Biochemist: The target is a bacterial transcriptional coactivator p15 (PC4) C-terminal domain-containing protein: MDKTISTFSKNKFQEIRIGIREFKGNDLIDIRIWTMTQGTEEMVPTAKGVSMNINLLKDLKKAIAEVEEILKENKMLDKE

The starting nanobody, numbered sequentially, is: QVQLQESGGGLVQPGGSLRLSCAASGFRVKDNDLYWVRQAPEKGLEWVSTIAAVGGETYYKDSVKGRFTVSRDNAKNTLYLQMNSLKPEDAAQYYCARVEDDDGTGEAKMYRGQGTQVTVSS

Structure prediction before any mutation:
Amino acid sequence: MDKTISTFSKNKFQEIRIGIREFKGNDLIDIRIWTMTQGTEEMVPTAKGVSMNINLLKDLKKAIAEVEEILKENKMLDKE
Amino acid sequence: QVQLQESGGGLVQPGGSLRLSCAASGFRVKDNDLYWVRQAPEKGLEWVSTIAAVGGETYYKDSVKGRFTVSRDNAKNTLYLQMNSLKPEDAAQYYCARVEDDDGTGEAKMYRGQGTQVTVSS
């Protein structure tokens, strides 16, 4: 399966795309910076990102939840 | 001096194949993320494919996925685009490009060659 699932802005010129892709027979979660370039009508992918086997989804979710907990404990959520 | 020289374009019938080459000098293809982009008449520049320096991972625009293959030969310092099952909408001037690494403060600079023309007609 090759599909962009979610996209959100990183800054005025870049976005983060999260998707599912296949590479060399492996199903991967891809998290990657896409950027505006001079001249192109659409953003292009950069090498700044990570691809991981979909079998790591549970580990990724756990890690993000732990980051969220630390941010809550330090009152860092909902900053401007 | 950094240079990129595209070649291999030409006239093909729908369903045909072409292999584009991009000879690089002034930098090593193995150390740089490299791109194929294209421009049809009276249209903007369209991203087609990327090959990453680290790991050699490849990325494709949806409309060419499964038909086009980007590759490189580090010993020849050359980037390739194998184009199969060509369609009239693939007709364009094709460029290989290097996109300068940036910190997100503006649009990334793109350095490309003179391009090579691909024409698809019966």
């Amino acid at each position: 399966m090759d599909k962009t699932i979610s996209t959100f802005s990183k800054n005025k010129f870049q976005e983060i795309r999260i998707g599912i892709r296949e590479f060399k027979g492996n199903d991967l979660i891809d998290i990657r910076i896409w950027t505006m370039t001079q001249g192109t009508e659409e953003m292009v992918p950069t090498a700044k990102g990570v691809s991981m086997n979909i079998n790591l989804l549970k580990d990724l979710k756990k890690a993000i939840a732990e980051v969220e907990e630390i941010l809550k404990e330090n009152k860092m959520l909902d900053k401007e | 001096q950094v240079q990129l020289q595209e070649s291999g374009g030409g006239l093909v019938q729908p369903g045909g194949s072409l292999r584009l080459s991009c000879a690089a000098s002034g930098f090593r293809v193995k150390d740089n993320d490299l791109y194929w982009v294209r421009q049809a008449p009276e249209k903007g520049l369209e991203w087609v494919s990327t090959i990453a320096a680290v790991g050699g991972e490849t990325y494709y625009k949806d409309s060419v996925k499964g038909r086009f293959t980007v590759s490189r030969d580090n010993a020849k310092n050359t980037l390739y685009l194998q184009m199969n099952s060509l369609k009239p909408e693939d007709a364009a001037q094709y460029y290989c490009a290097r996109v300068e690494d940036d910190d997100g403060t503006g649009e990334a600079k793109m350095y490309r060659g003179q391009g090579t023309q691909v024409t698809v007609s019966s």

Structural biologist: All structures and binding changes here are computed predictions, not laboratory measurements.

Biochemist: Does Val99→Thr/Gly104→Tyr, in the nanobody's CDR3, improve or worsen binding?

Structural biologist: It worsens predicted binding, so the starting design remains the baseline. Neither version is placed reliably on the target, so contacts cannot explain why.

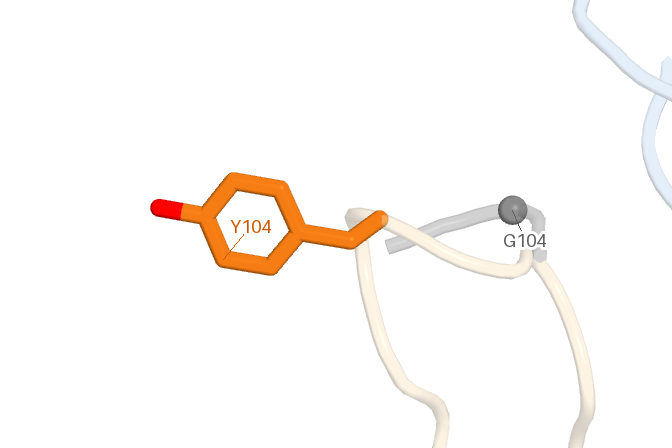
Gly104→Tyr, with the old binder overlaid on the new pose: old side chain gray, new orange, and no target residue (otherwise blue) near enough to draw. Each close-up shows one of several predicted models, with close polar atoms joined by dashes; the text goes by what most predictions agree on, which may be fewer bonds.

Biochemist: Does Thr105→Ile/Gly106→Tyr, also in CDR3, give the target a stronger partner?

Structural biologist: No, a roughly equivalent one is predicted. There is still no dependable binding mode, and the baseline stays.

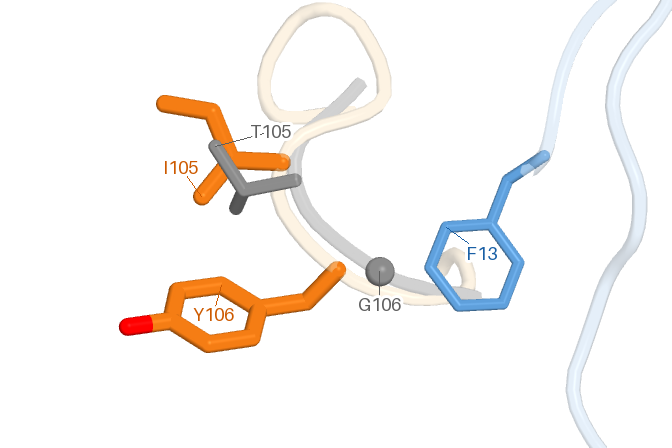
Thr105→Ile/Gly106→Tyr with target Phe13.

Biochemist: Would Gly106→Asp/Glu107→Tyr in CDR3 hurt the binder's grip?

Structural biologist: No, it is predicted to improve it, and this mutant becomes the baseline. A credible pose emerges, with Tyr107 lying against target Phe13, Met36, Thr37 and Gln38, while Asp106 only grazes Phe13. An aromatic ring plausibly suits that partly greasy patch better than a carboxylate, though the two mutations aren't separated.

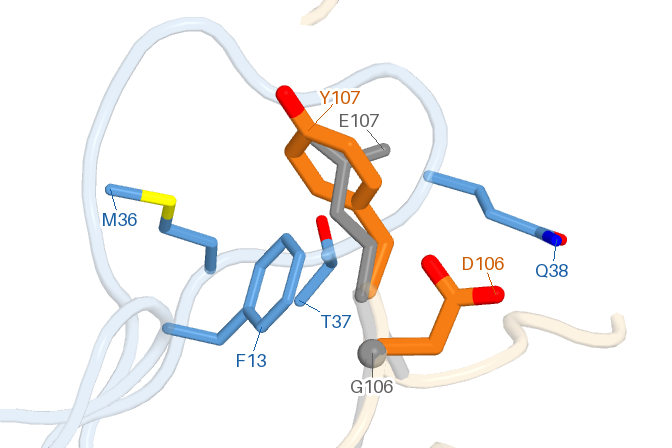
Gly106→Asp/Glu107→Tyr with target Phe13, Met36, Thr37 and Gln38.

Biochemist: Is Glu57→Tyr/Asp101→Asn an upgrade over the baseline?

Structural biologist: Yes, a predicted upgrade, and both mutations carry forward. In CDR2, Glu57 forms salt bridges with target Arg21 and Arg32 but sits near the like-charged Asp30. Tyr57 instead rests on target Phe23, Leu28 and Ser51, perhaps relieving repulsion.

In CDR3, Asn101 gives up the aspartate's hydrogen bond to target Gln14 and salt bridge to Lys48, while the backbone of binder Asp102 picks up both partners. Either mutation could be responsible.

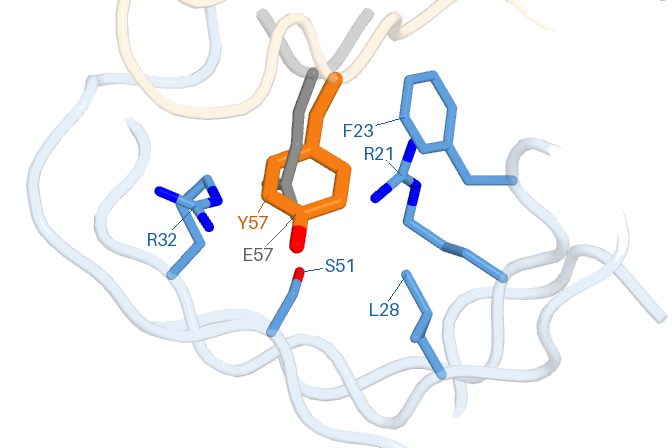
Glu57→Tyr with target Arg21, Phe23, Leu28, Arg32 and Ser51.

Biochemist: Can you tell me whether Ala52→Leu in CDR2 improves or worsens binding?

Structural biologist: It greatly improves predicted binding and joins the baseline. Alanine makes no consistent contact, whereas leucine reaches target Thr46 and Ala47, probably filling space with its larger hydrophobic side chain. Binder Tyr59 also gains contact with target Asp30, although binder Asp33 and Tyr57 let go of target Ala47 and Leu28, respectively.

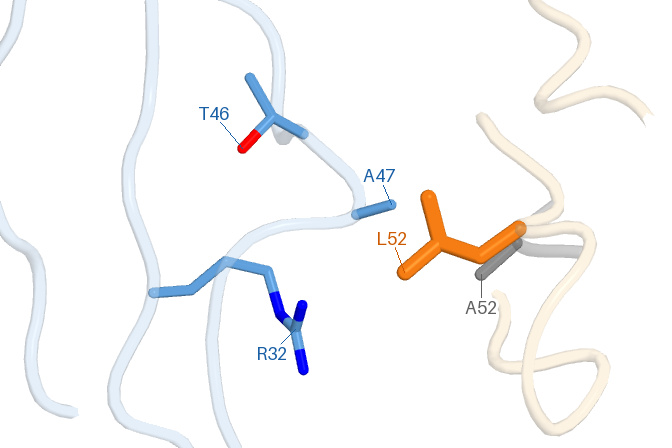
Ala52→Leu with target Arg32, Thr46 and Ala47.

Biochemist: Does Ala108→Glu in CDR3 make a stronger partner?

Structural biologist: No, a weaker one is predicted. Glutamate keeps alanine's backbone hydrogen bonds with target Met36 and Gln38 and adds contact with Thr35, but binder Asp102 loses target Gln14 and Thr46. The longer, charged side chain may unsettle the loop.

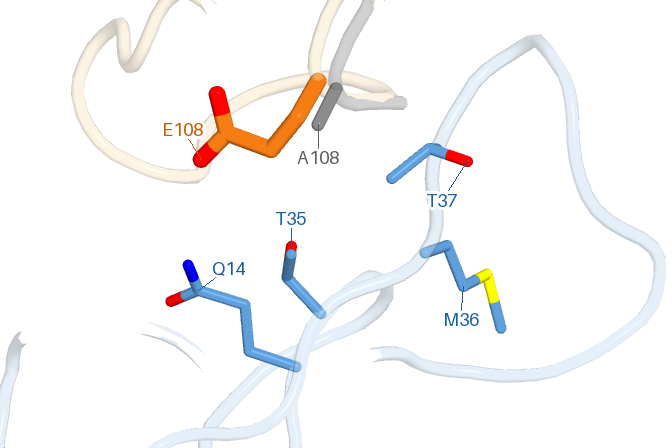
Ala108→Glu with target Gln14, Thr35, Met36 and Thr37.

Biochemist: Would Tyr57→Met hurt the grip?

Structural biologist: No, binding is expected to hold steady, and tyrosine stays. Methionine covers the same target residues, Phe23 and Ser51, and adds Arg21, suggesting that a large uncharged side chain serves without a ring.

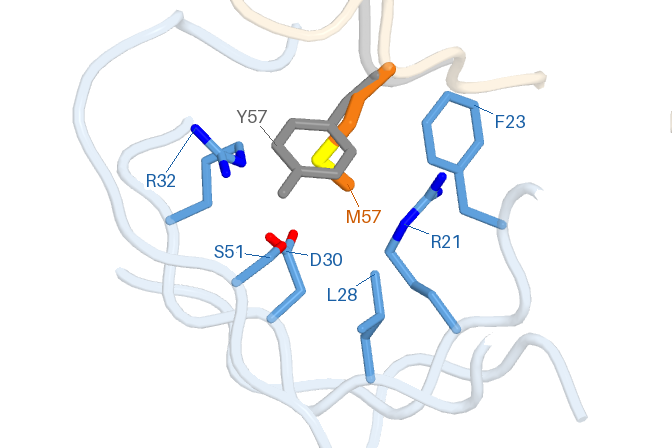
Tyr57→Met with target Arg21, Phe23 and Ser51 among the surrounding residues.

Biochemist: Is Tyr59→Arg/Tyr107→Trp an upgrade?

Structural biologist: No, a large predicted downgrade, with no reliable pose left. In the baseline, CDR2's Tyr59 hydrogen-bonds to target Asp30 and Arg32 and lies against Arg21 and Pro45. Arginine might be repelled by those arginines, or tryptophan might overfill Tyr107's site; the pair leaves that open.

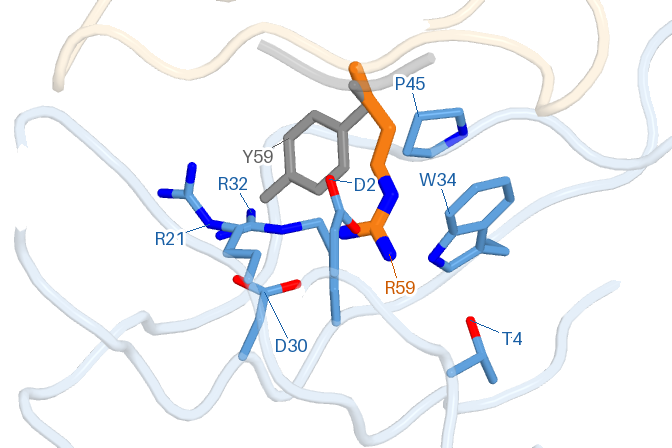
Tyr59→Arg with target residues including Arg21, Asp30, Arg32 and Pro45.

Biochemist: Does Gly104→Met/Asp106→Ser improve or worsen binding?

Structural biologist: It worsens it in the prediction. Gly104 only skims target Asn11, Phe13 and Gln14. Met104 gains a backbone hydrogen bond to that asparagine, but binder Asp102 loses its backbone bonds to target Gln14 and Lys48. Ser106, like aspartate, hardly meets the target. The pair may reshape CDR3.

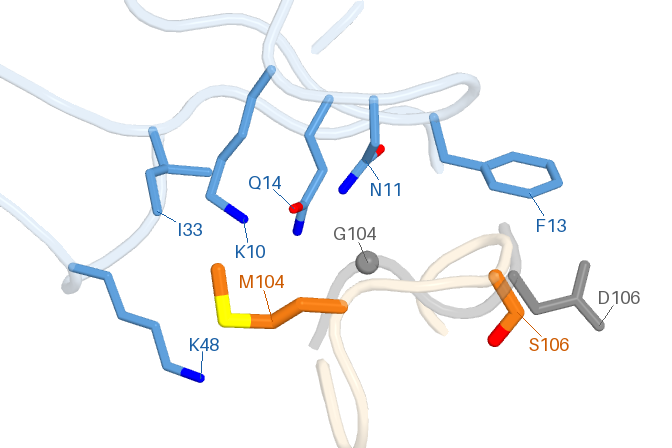
Gly104→Met/Asp106→Ser with target residues including Asn11, Phe13, Gln14 and Lys48.

Biochemist: Does Gly56→Ala in CDR2 give the target a stronger partner?

Structural biologist: No, an equivalent one as modelled, so it isn't kept. Either residue merely brushes target Phe23, and a new contact between binder Leu52 and target Arg32 brings no evident benefit.

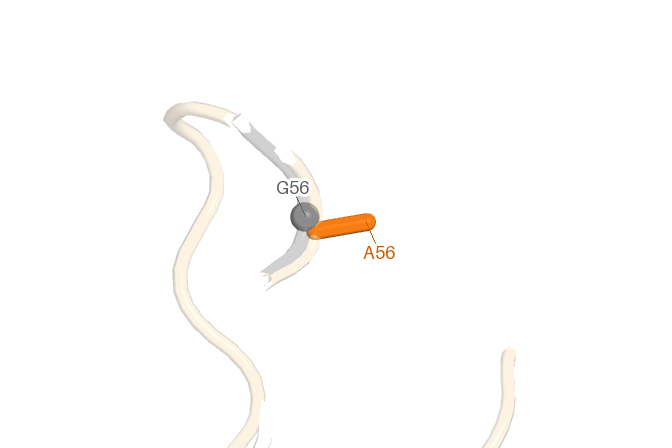
Gly56→Ala, with no target residue near enough to draw.

Biochemist: Would Tyr57→Met/Asp102→Gly hurt the grip?

Structural biologist: No, predicted binding holds steady, and the baseline stands. Met57 again adds target Arg21. Asp102 has backbone bonds to target Gln14 and Lys48, contact with Thr46 and a salt bridge to Lys48, while glycine scarcely reaches the target. Those interactions look dispensable here, so their loss alone may not explain other setbacks.

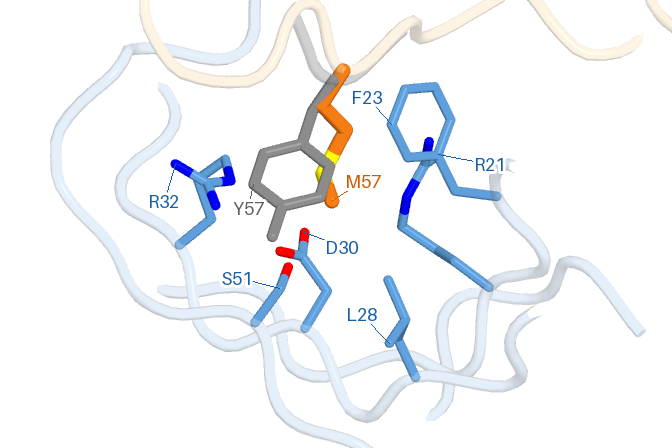
Tyr57→Met with target Arg21, Phe23, Leu28, Asp30, Arg32 and Ser51.

Biochemist: Is Tyr107→Glu/Ala108→Pro an upgrade?

Structural biologist: No, a steep computed downgrade. Glu107 touches the same residues as tyrosine but brings charge beside target Phe13 and Met36. Proline has no amide hydrogen to donate, and the backbone bond to target Met36 disappears. Both could contribute.

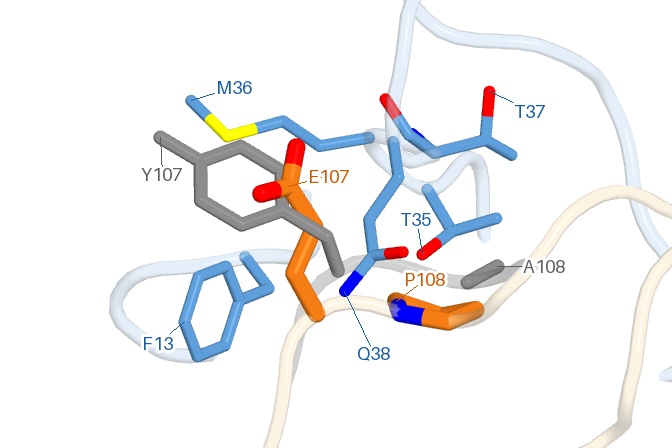
Tyr107→Glu/Ala108→Pro with target Phe13, Thr35, Met36, Thr37 and Gln38.

Biochemist: Does Val54→Thr/Ala108→Pro improve or worsen binding?

Structural biologist: It worsens predicted binding. Neither residue at CDR2 position 54 holds a target contact, while Pro108 again loses the bond to target Met36 and packing against Thr37. The milder drop suggests that Glu107 adds to the previous mutant's damage, though Thr54 clouds the comparison.

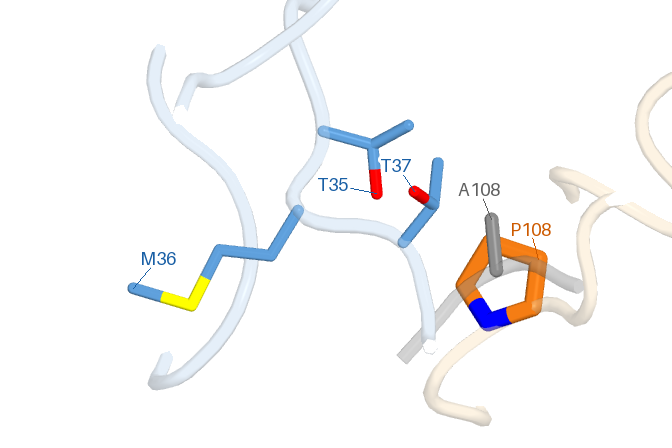
Ala108→Pro with target Thr35, Met36 and Thr37.

Biochemist: Does Gly104→Thr make a stronger partner?

Structural biologist: No, a weaker one is expected. Threonine skims the same target residues as glycine, but binder Asp102 loses its backbone bonds. Perhaps the loop needs a turn that glycine makes more easily.

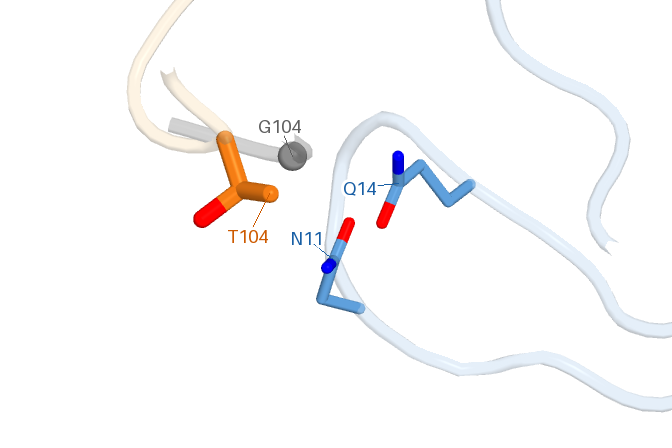
Gly104→Thr with target Asn11 and Gln14.

Biochemist: Would Gly104→Leu hurt the grip?

Structural biologist: Yes, it is predicted to weaken binding sharply. Leucine finds no lasting contact, and binder Asp102 loses target Gln14 and Thr46. A new salt bridge from binder Asp103 to target Lys48 doesn't compensate. Again, loop shape is a likely cause.

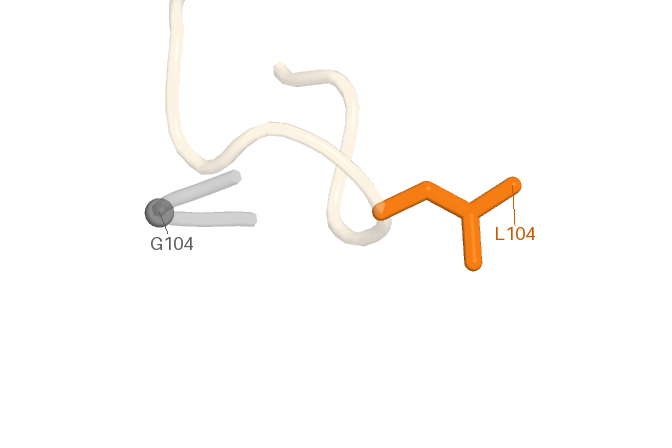
Gly104→Leu, with the old binder overlaid on the new pose and no target residue near enough to draw.

Biochemist: Is Ala108→Lys an upgrade?

Structural biologist: No, a large predicted downgrade. Lysine keeps the backbone bond to target Gln38 but loses Met36 and Thr37. Since both charges fare poorly here, limited room is a reasonable inference.

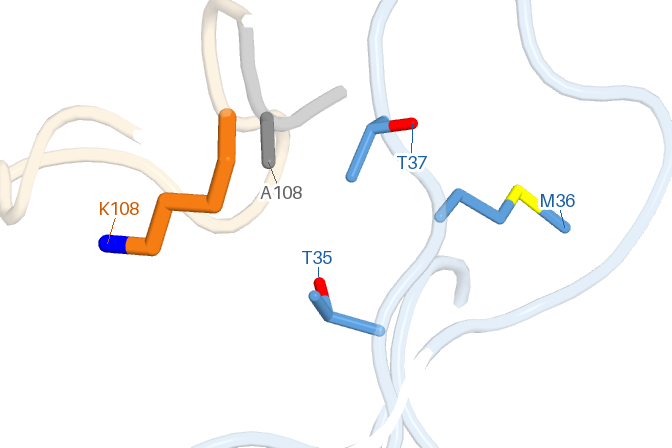
Ala108→Lys with target Thr35, Met36 and Thr37.

Biochemist: Does Asp103→Glu/Gly104→Asn improve or worsen binding?

Structural biologist: It worsens modelled binding. Both CDR3 positions lose their faint target contacts, and binder Asp102 loses its backbone bonds. That fits a preference for Gly104, though Glu103 may share the blame.

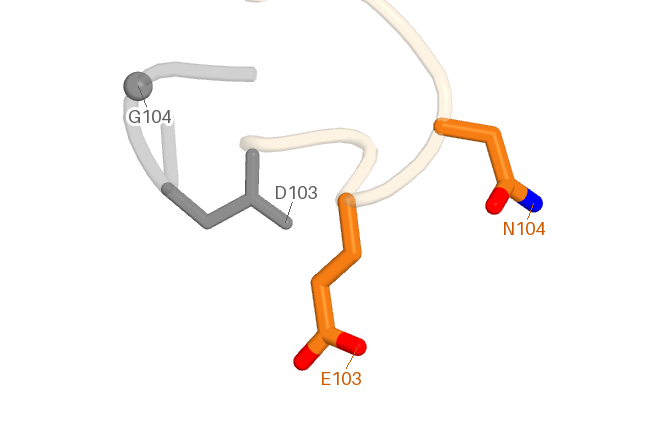
Asp103→Glu/Gly104→Asn, with the old binder overlaid on the new pose and no target residue near enough to draw.

Biochemist: Does Thr50→Ala/Asp106→Gly give the target a stronger partner?

Structural biologist: No, a much weaker one is predicted. CDR2's Thr50 sits against target Pro45, which alanine hardly reaches. Binder Leu52 also loses target Ala47, although binder Asp33 regains it. Gly106 still only grazes target Phe13 but might loosen CDR3, so neither mutation can be singled out.

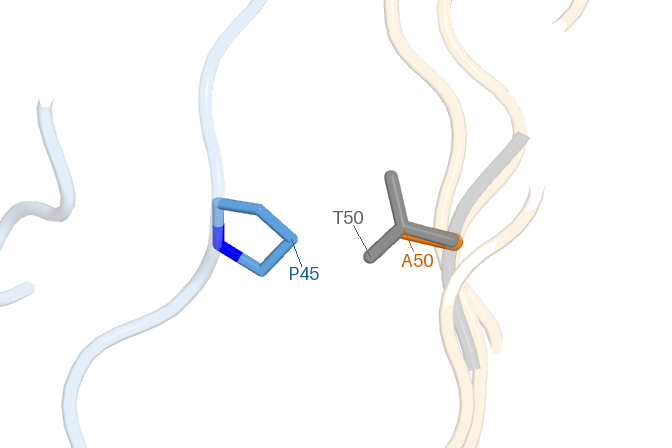
Thr50→Ala with target Pro45.

Biochemist: Which design comes out best?

Structural biologist: Ala52→Leu/Glu57→Tyr/Asp101→Asn/Gly106→Asp/Glu107→Tyr, with a confidently modelled interface and far better predicted binding than the start: QVQLQESGGGLVQPGGSLRLSCAASGFRVKDNDLYWVRQAPEKGLEWVSTILAVGGYTYYKDSVKGRFTVSRDNAKNTLYLQMNSLKPEDAAQYYCARVENDDGTDYAKMYRGQGTQVTVSS

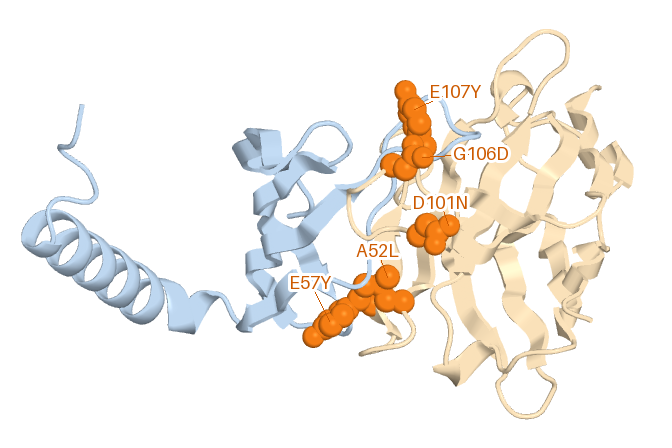
The whole final complex, target pale blue and binder pale orange, with side chains that differ from the start as orange spheres.

Biochemist: What does this target want from a binder?

Structural biologist: The predictions favor uncharged packing from CDR2 and CDR3: leucine at 52 against target Thr46 and Ala47, the clearest single gain; tyrosine or methionine at 57 against target Phe23; and tyrosine at 107 against target Phe13 and Met36. They also support keeping Thr50 beside target Pro45 and Tyr59 bonded to target Asp30 and Arg32, though the evidence at 50, 59 and 107 comes from paired mutations.

Unmutated binder residues contribute modelled contacts too: Tyr35 and Trp47 around target Val44 and Pro45, Leu45's backbone with target Glu41, and salt bridges from Lys61 and Lys65 to target Glu42 and Asp2, respectively.

Finally, the predictions favor glycine at 104 and a small residue, alanine, at 108, whose backbone pairs with target Met36 and Gln38. They argue against adding a side chain at 104, placing long charged residues at 108 and, less certainly, using proline at 108 or glutamate at 107.